# Designing a minibinder for an Actinoallomurus STAS domain protein

The target is a STAS domain-containing protein from Actinoallomurus, or possibly one domain of it.

Target sequence: MVHPIPSALPTWQTSRYVVATMPVEIDISNAYDIRAQLFHLLDEGGAGAAPLIVDLTDTRFCDSTAVSALLNARTRATALGRRLYAVVNPRGSVRRIFDITALPVLIQTFDDLGSAIALAVVTALDETNDDGGDGSHEGDDAPRPPAGTHDDA

Starting binder sequence: SEEEELREILSSMTESQLVSFVRFLYERVRERAEKGKLTERIRRKIELLISILAEVSDNEDVSEYIEEIKELL

Predicted structure:
């Protein structure tokens, strides 16, 4: 299949999250490349600490290939122990697709980017700054350790 | 630093995103306060967050949520 080369997804990140901005339309013409870029972002980031936030706020069209790409990204995030959040305009047609396909059951979904970022930031505060570097052996929801482990590394 | 990172995050957000952020923060602080899990370390981090929110936003809804968070601390 001849497929136009899509531009790189706009992305930005902090130590607490990565945001990938989805295009206005996701369909068969770009879904496979979008999935590949999401996989790259998931593989590139630190395992287990920082969520990938897939921002569909400005996306107005999403078909079954888009749903499949998001589900594949979720499966890979789970395999890596990494969190995946989705942001969807609550008043748009993409939200209706999410609801019909029950995507919010599998992917934590927010009405706006601010709420997704708040969860990422609040979760990081609960885990202390040094847990991100050495949290591979314990659950991420462990309470703040009573010992003074706080190294910024 | 943590403060510089948080400032970068909050400064990059639109006003409507900041309202959503601080509303979510309020709900999480309230839950912790109700459960008696608002430790001194978390309290200081929340105080840093709301001080930056007040710096980057003059929005009335943000200010109202900041005041409600302060009452829980």
């Amino acid at each position: 299949m001849v497929h136009p080369i899509p531009s790189a997804l706009p992305t930005w990140q902090t130590s607490r999250y990565v945001v990938a901005t989805m295009p206005v339309e996701i369909d068969i013409s770009n879904a496979y490349d979008i999935r590949a870029q999401l996989f790259h972002l998931l593989d590139e980031g630190g395992a287990g600490a920082a969520p990938l936030i897939v921002d569909l706020t400005d996306t107005r069209f999403c078909d079954s290939t888009a749903v499949s790409a998001l589900l594949n990204a979720r499966t890979r995030a789970t395999a890596l122990g990494r969190r995946l959040y989705a942001v969807v305009n609550p008043r748009g047609s993409v939200r209706r697709i999410f609801d019909i396909t029950a995507l919010p059951v599998l992917i934590q979904t927010f009405d706006d980017l601010g709420s997704a970022i708040a969860l990422a930031v609040v979760t990081a505060l609960d885990e202390t700054n040094d847990d991100g570097g050495d949290g591979s052996h314990e659950g991420d929801d462990a309470p703040r350790p009573p010992a003074g482990t706080h190294d910024d590394a | 630093s943590e403060e510089e990172e948080l400032r970068e995050i909050l400064s990059s957000m639109t006003e409507s995103q900041l309202v959503s952020f601080v509303r979510f923060l309020y709900e999480r602080v309230r839950e912790r306060a109700e459960k008696g899990k608002l430790t001194e370390r978390i309290r200081r981090k929340i105080e840093l967050l709301i001080s930056i929110l007040a710096e980057v936003s003059d929005n009335e809804d943000v200010s109202e949520y900041i005041e409600e968070i302060k009452e829980l601390l």

All structures and binding effects here are model predictions, and experiments might show something different.

## Helix 1 and the face of helix 2

Q: What does S12Y do in the binder's first helix?

A: The mutant is predicted to bind much worse. S12 has no lasting contact with the target, and with tyrosine there the binder cannot be placed reliably. The ring may be too bulky, but no lost contact explains the result.

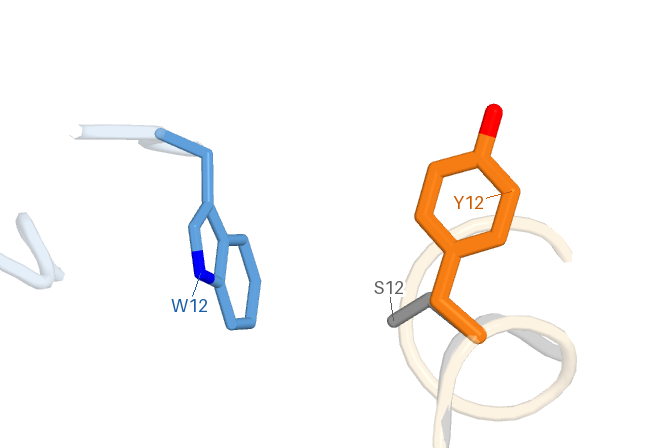
S12Y near target W12, with the old side chain in gray, the new one in orange and target residues in blue. Each close-up shows one of several predicted models, with close polar atoms joined by dashes; the text goes by what most predictions agree on, which may be fewer bonds.

Q: How does F24E, in helix 2, fare?

A: The predicted effect is positive. F24 lies against target A118 and L119, whereas E24 meets S115 and A118 in a shifted pose. Binder L6 also gains contact with target R16, and binder S20 now nestles against target D112. Glutamate may suit the polar S115, or losing the ring may let the helix settle. This mutant becomes the parent sequence, the design on which further substitutions are made.

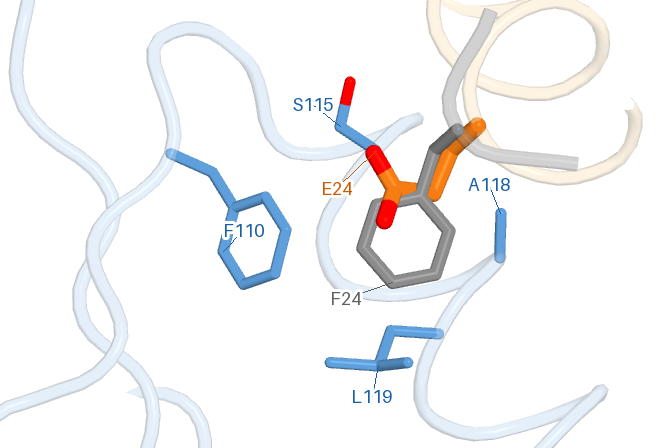
F24E with target F110, S115, A118 and L119.

Q: What about S20A, one turn earlier?

A: Predicted binding is much stronger. Like serine, alanine sits against target D112 and G114 and hydrogen-bonds to S115 through its backbone, while binder E5 loses a contact with target T14. These contacts do not explain the gain, though alanine favors helices and has no hydroxyl to bury. S20A joins F24E in the parent sequence.

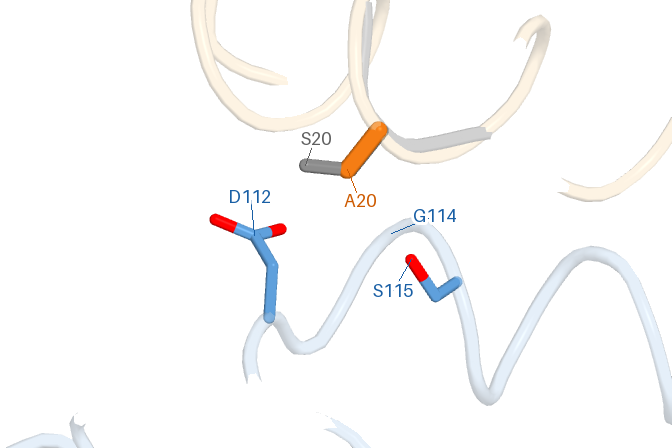
S20A beside target D112, G114 and S115.

## Around the target's hydrophobic helix

Q: What happens when M13L, in a binder loop, is paired with L49T in helix 3?

A: The modelled interface deteriorates sharply. M13 rests on target I117, which leucine only grazes, and threonine gives up the contact L49 makes with target V121. Both shorter side chains seem to leave hydrophobic surface uncovered, but their effects cannot be separated.

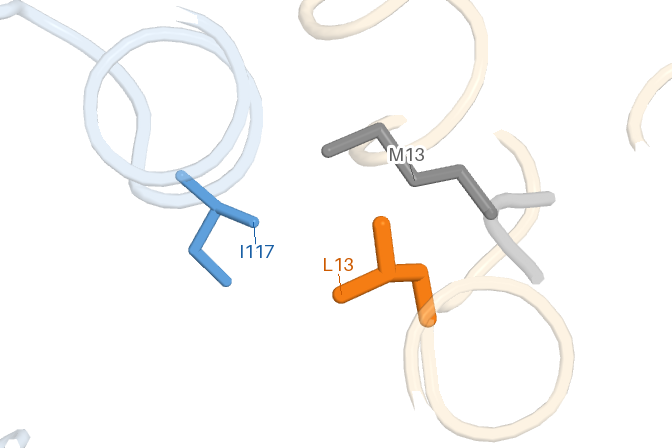
M13L next to target I117.

Q: What comes of reversing a charge in helix 2 with R28E?

A: This mutant is predicted to bind worse. R28 lies across target L119 and V122, probably using the hydrocarbon part of its long side chain. With E28 the binder adopts a different pose, in which the glutamate forms a salt bridge with target R74 and touches V105 and L106. That new bridge apparently does not make up for the original arrangement.

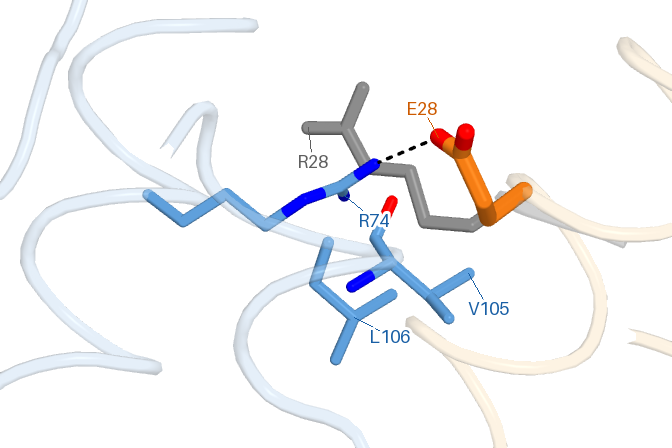
R28E with target R74, V105 and L106.

Q: How does L25A affect helix 2?

A: It is predicted to be strongly deleterious. L25 only brushes target A118 and V122, yet the alanine mutant has no dependable docked position. Leucine may help support the binder's own helices, a role its target contacts would not reveal.

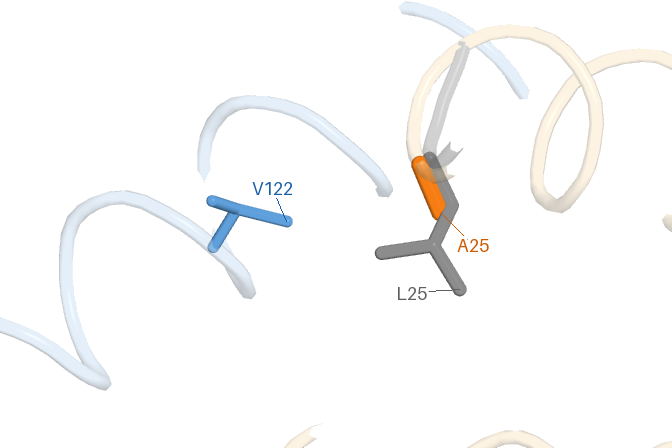
L25A near target V122.

Q: And F21W, on the same helix?

A: Predicted binding is far weaker. F21 fits against target G114, I117, A118 and V121, and tryptophan leaves the binder's placement uncertain. The small glycine and alanine probably form a shallow seat that accommodates one ring but not the larger indole.

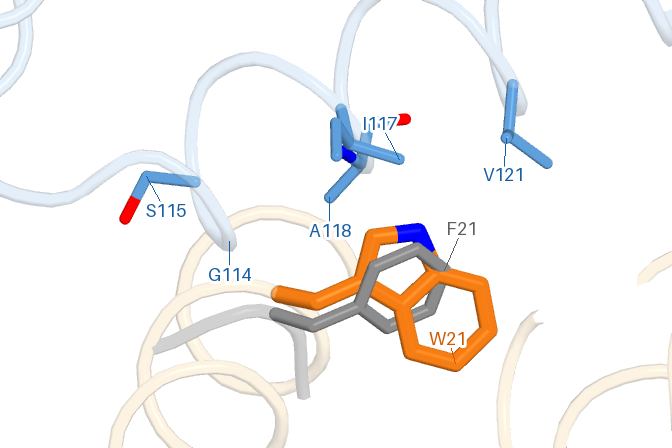
F21W among target G114, S115, I117, A118 and V121.

## Helix 1 and the S15–R16 loop

Q: What is the effect of E5L in helix 1?

A: The predicted effect is strongly negative. E5 hydrogen-bonds to both the backbone and side chain of target S15 and forms a salt bridge with R16. Leucine's side chain can do none of this, which probably explains why no convincing complex emerges.

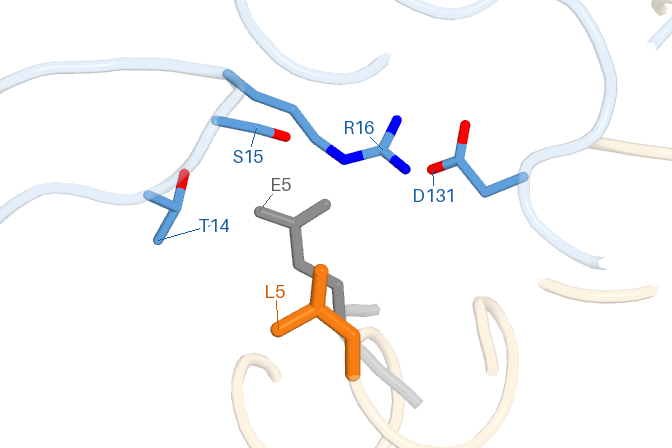
E5L with target T14, S15, R16 and D131.

Q: How does E5N fare together with L49R?

A: The pair is predicted to bind much worse, and the binder's position is unresolved. Asparagine is shorter than E5 and lacks the charge to pair with target R16, while arginine puts a charge where L49 meets the hydrophobic V121. Either substitution could be responsible.

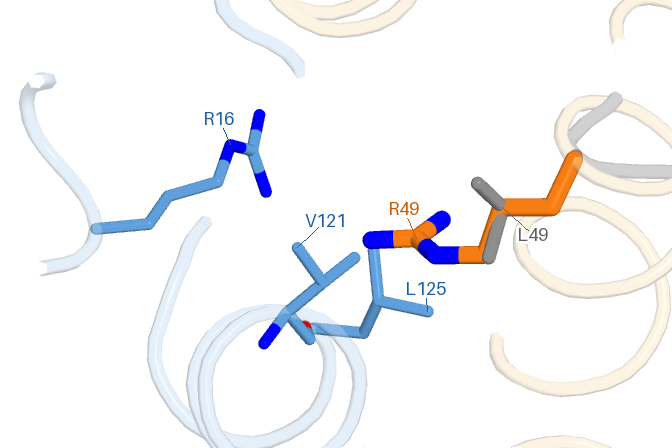
L49R with target R16, V121 and L125.

## Helices 2 and 3 near V121 and V122

Q: What does the larger side chain of L25F do?

A: The modelled interface deteriorates substantially. Phenylalanine makes fuller contact with target V122 than leucine does, so added contact is no guarantee of a better design. The rigid ring may disturb the surrounding packing.

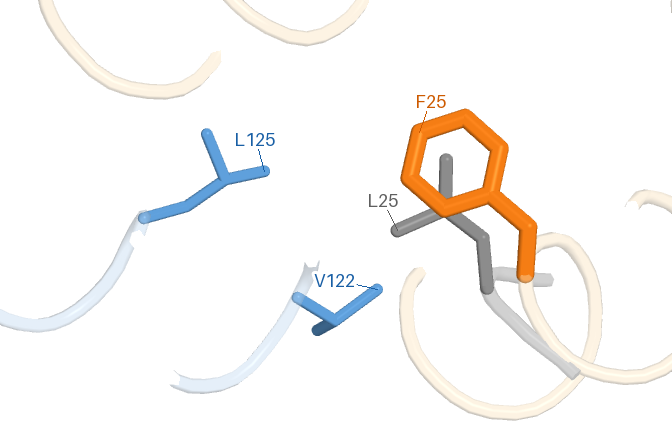
L25F beside target V122 and L125.

Q: What about a polar ring, as in L25H?

A: Predicted binding is much weaker. The binder takes another pose, with H25 hydrogen-bonding to the backbone of target T101 and touching A102 and L106 in place of A118 and V122. Taken with the alanine and phenylalanine mutants, this suggests that leucine's particular size and shape matter here.

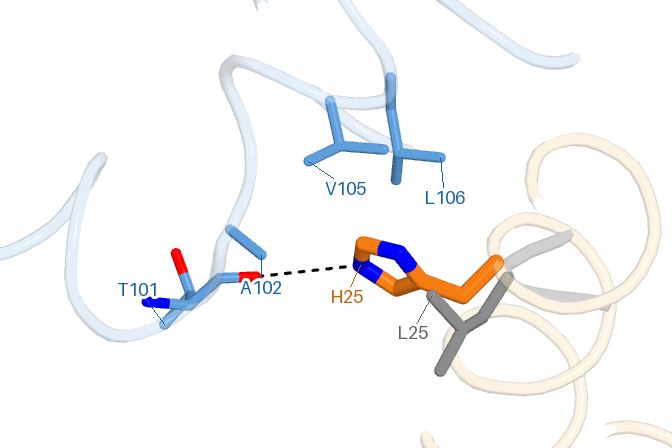
L25H with target T101, A102, V105 and L106.

Q: What follows from combining S1T, at the binder's N terminus, with L49F?

A: The combination is predicted to be highly deleterious. S1 has no persistent target contact, L49 touches target V121, and the mutant cannot be docked with any certainty. Crowding by the new ring is plausible, but L49F is not tested alone.

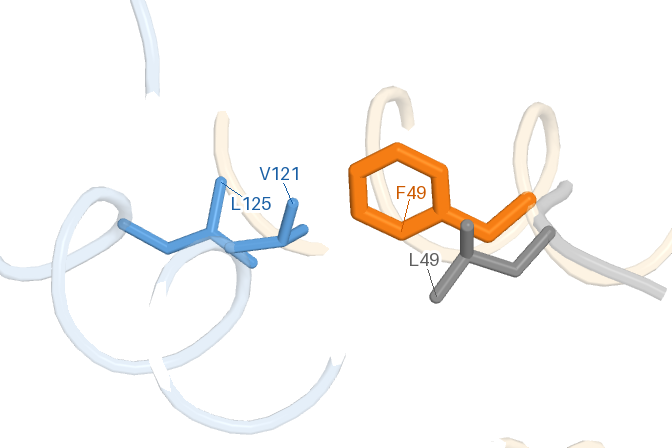
L49F near target V121 and L125.

## Binder side chains near R16

Q: How does L6Q in helix 1 turn out?

A: It is predicted to bind far worse. L6 leans against target R16, and glutamine yields no well-defined binding mode. The position probably needs a nonpolar side chain to meet arginine's hydrocarbon stem or to steady the binder's own core.

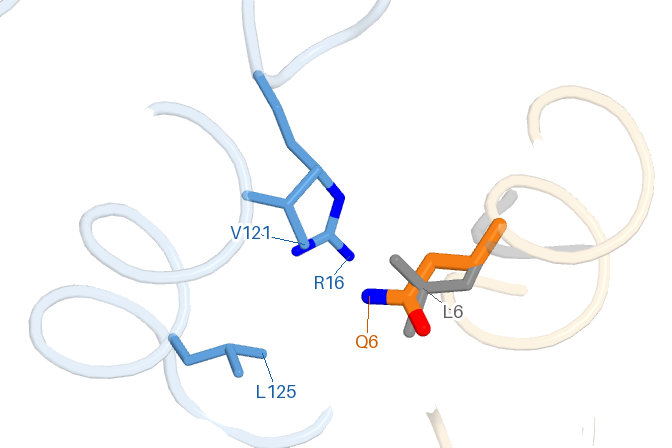
L6Q with target R16, V121 and L125.

Q: What if L6F is combined with R23K in helix 2?

A: The modelled interface improves. F6 keeps the contact with target R16, while K23 drops the faint contacts R23 has with target D111 and S115. Binder A20 loses its backbone hydrogen bond to S115, and binder F21 its contact with V121. An aromatic ring can pair well with arginine, but the contacts do not settle the cause, and neither substitution can be credited alone. Both enter the parent sequence.

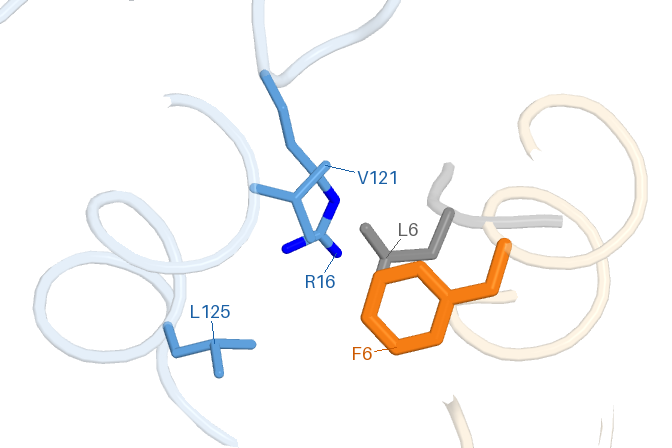
L6F with target R16, V121 and L125.

## Helix 2, helix 3 and the binder's tail

Q: What is the result of F21Y together with I46M in helix 3?

A: The predicted effect is negative, and large. F21 sits on target G114, I117 and A118, I46 lightly touches target L125, and the mutant has no trustworthy pose. Tyrosine's extra hydroxyl may fit poorly, in line with the F21W result, although methionine could also upset the packing.

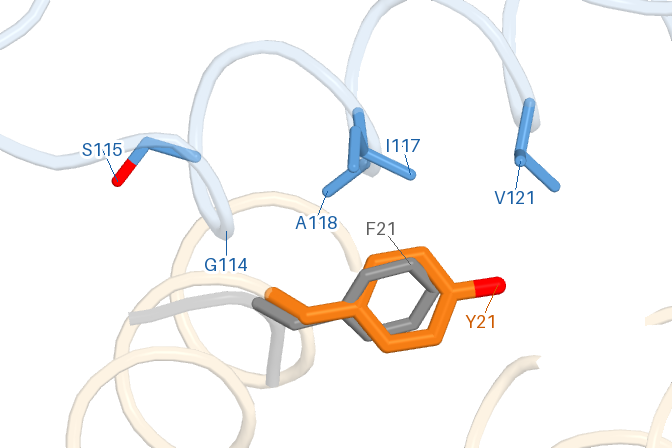
F21Y among target G114, S115, I117, A118 and V121.

Q: What does L73G do at the binder's C terminus?

A: It is predicted to be roughly neutral. Neither leucine nor glycine makes a stable target contact, so this residue seems to matter little to the interface. The parent sequence keeps L73.

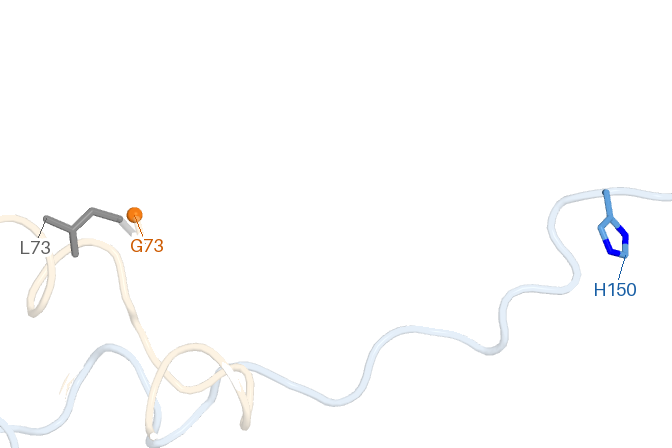
L73G with target H150.

Q: How does K45R in helix 3 compare?

A: Predicted binding is about the same. K45 touches target L125 and forms a salt bridge with D130. Arginine keeps the L125 contact and adds a hydrogen bond to its backbone, but loses the bridge and comes close to the positively charged target R16. Binder L49 also loses contact with V121. Gains and losses may cancel, and K45 stays.

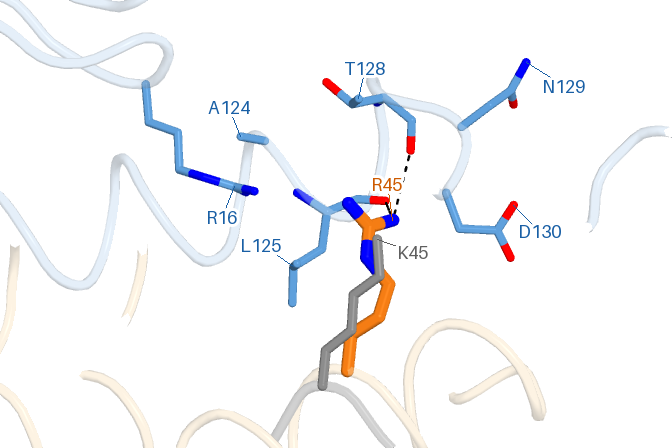
K45R with target R16, A124, L125, T128, N129 and D130.

## What this target wants from a binder

The best design carries L6F, S20A, R23K and F24E. It is predicted to bind much better than the starting binder, with a confidently modelled interface.

Final binder sequence: SEEEEFREILSSMTESQLVAFVKELYERVRERAEKGKLTERIRRKIELLISILAEVSDNEDVSEYIEEIKELL

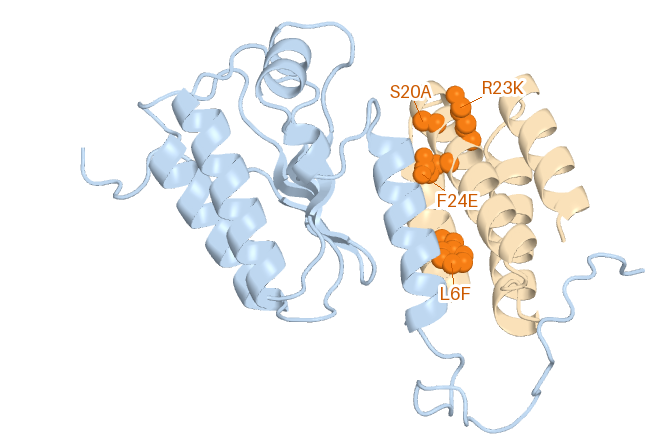
The final complex, with the target in pale blue, the binder in pale orange and side chains that differ from the start as orange spheres.

The predictions favor a close fit along the target helix from G114 to L125. On the binder, that means a small alanine at 20, phenylalanine at 21, glutamate over phenylalanine at 24, leucine at 25 and arginine over glutamate at 28. Binder M13, I42 and L49 add hydrophobic cover for target I117, L125 and V121, respectively, though none is tested alone.

Around target S15 and R16, the predictions favor glutamate at binder position 5 and a hydrophobic side chain at 6. Binder E2 also pairs with R16, and I9 rests against target T14 and Y17. Further salt bridges join binder R32 to target D126, binder R41 and K45 to target D130, and binder E40 to target R144. Of these, only K45 is varied, and arginine does about as well.

The changes to avoid, according to the predictions, are larger rings at 21, tyrosine at 12, loss of the carboxylate at 5, glutamine at 6, and smaller or ring-shaped replacements for L25.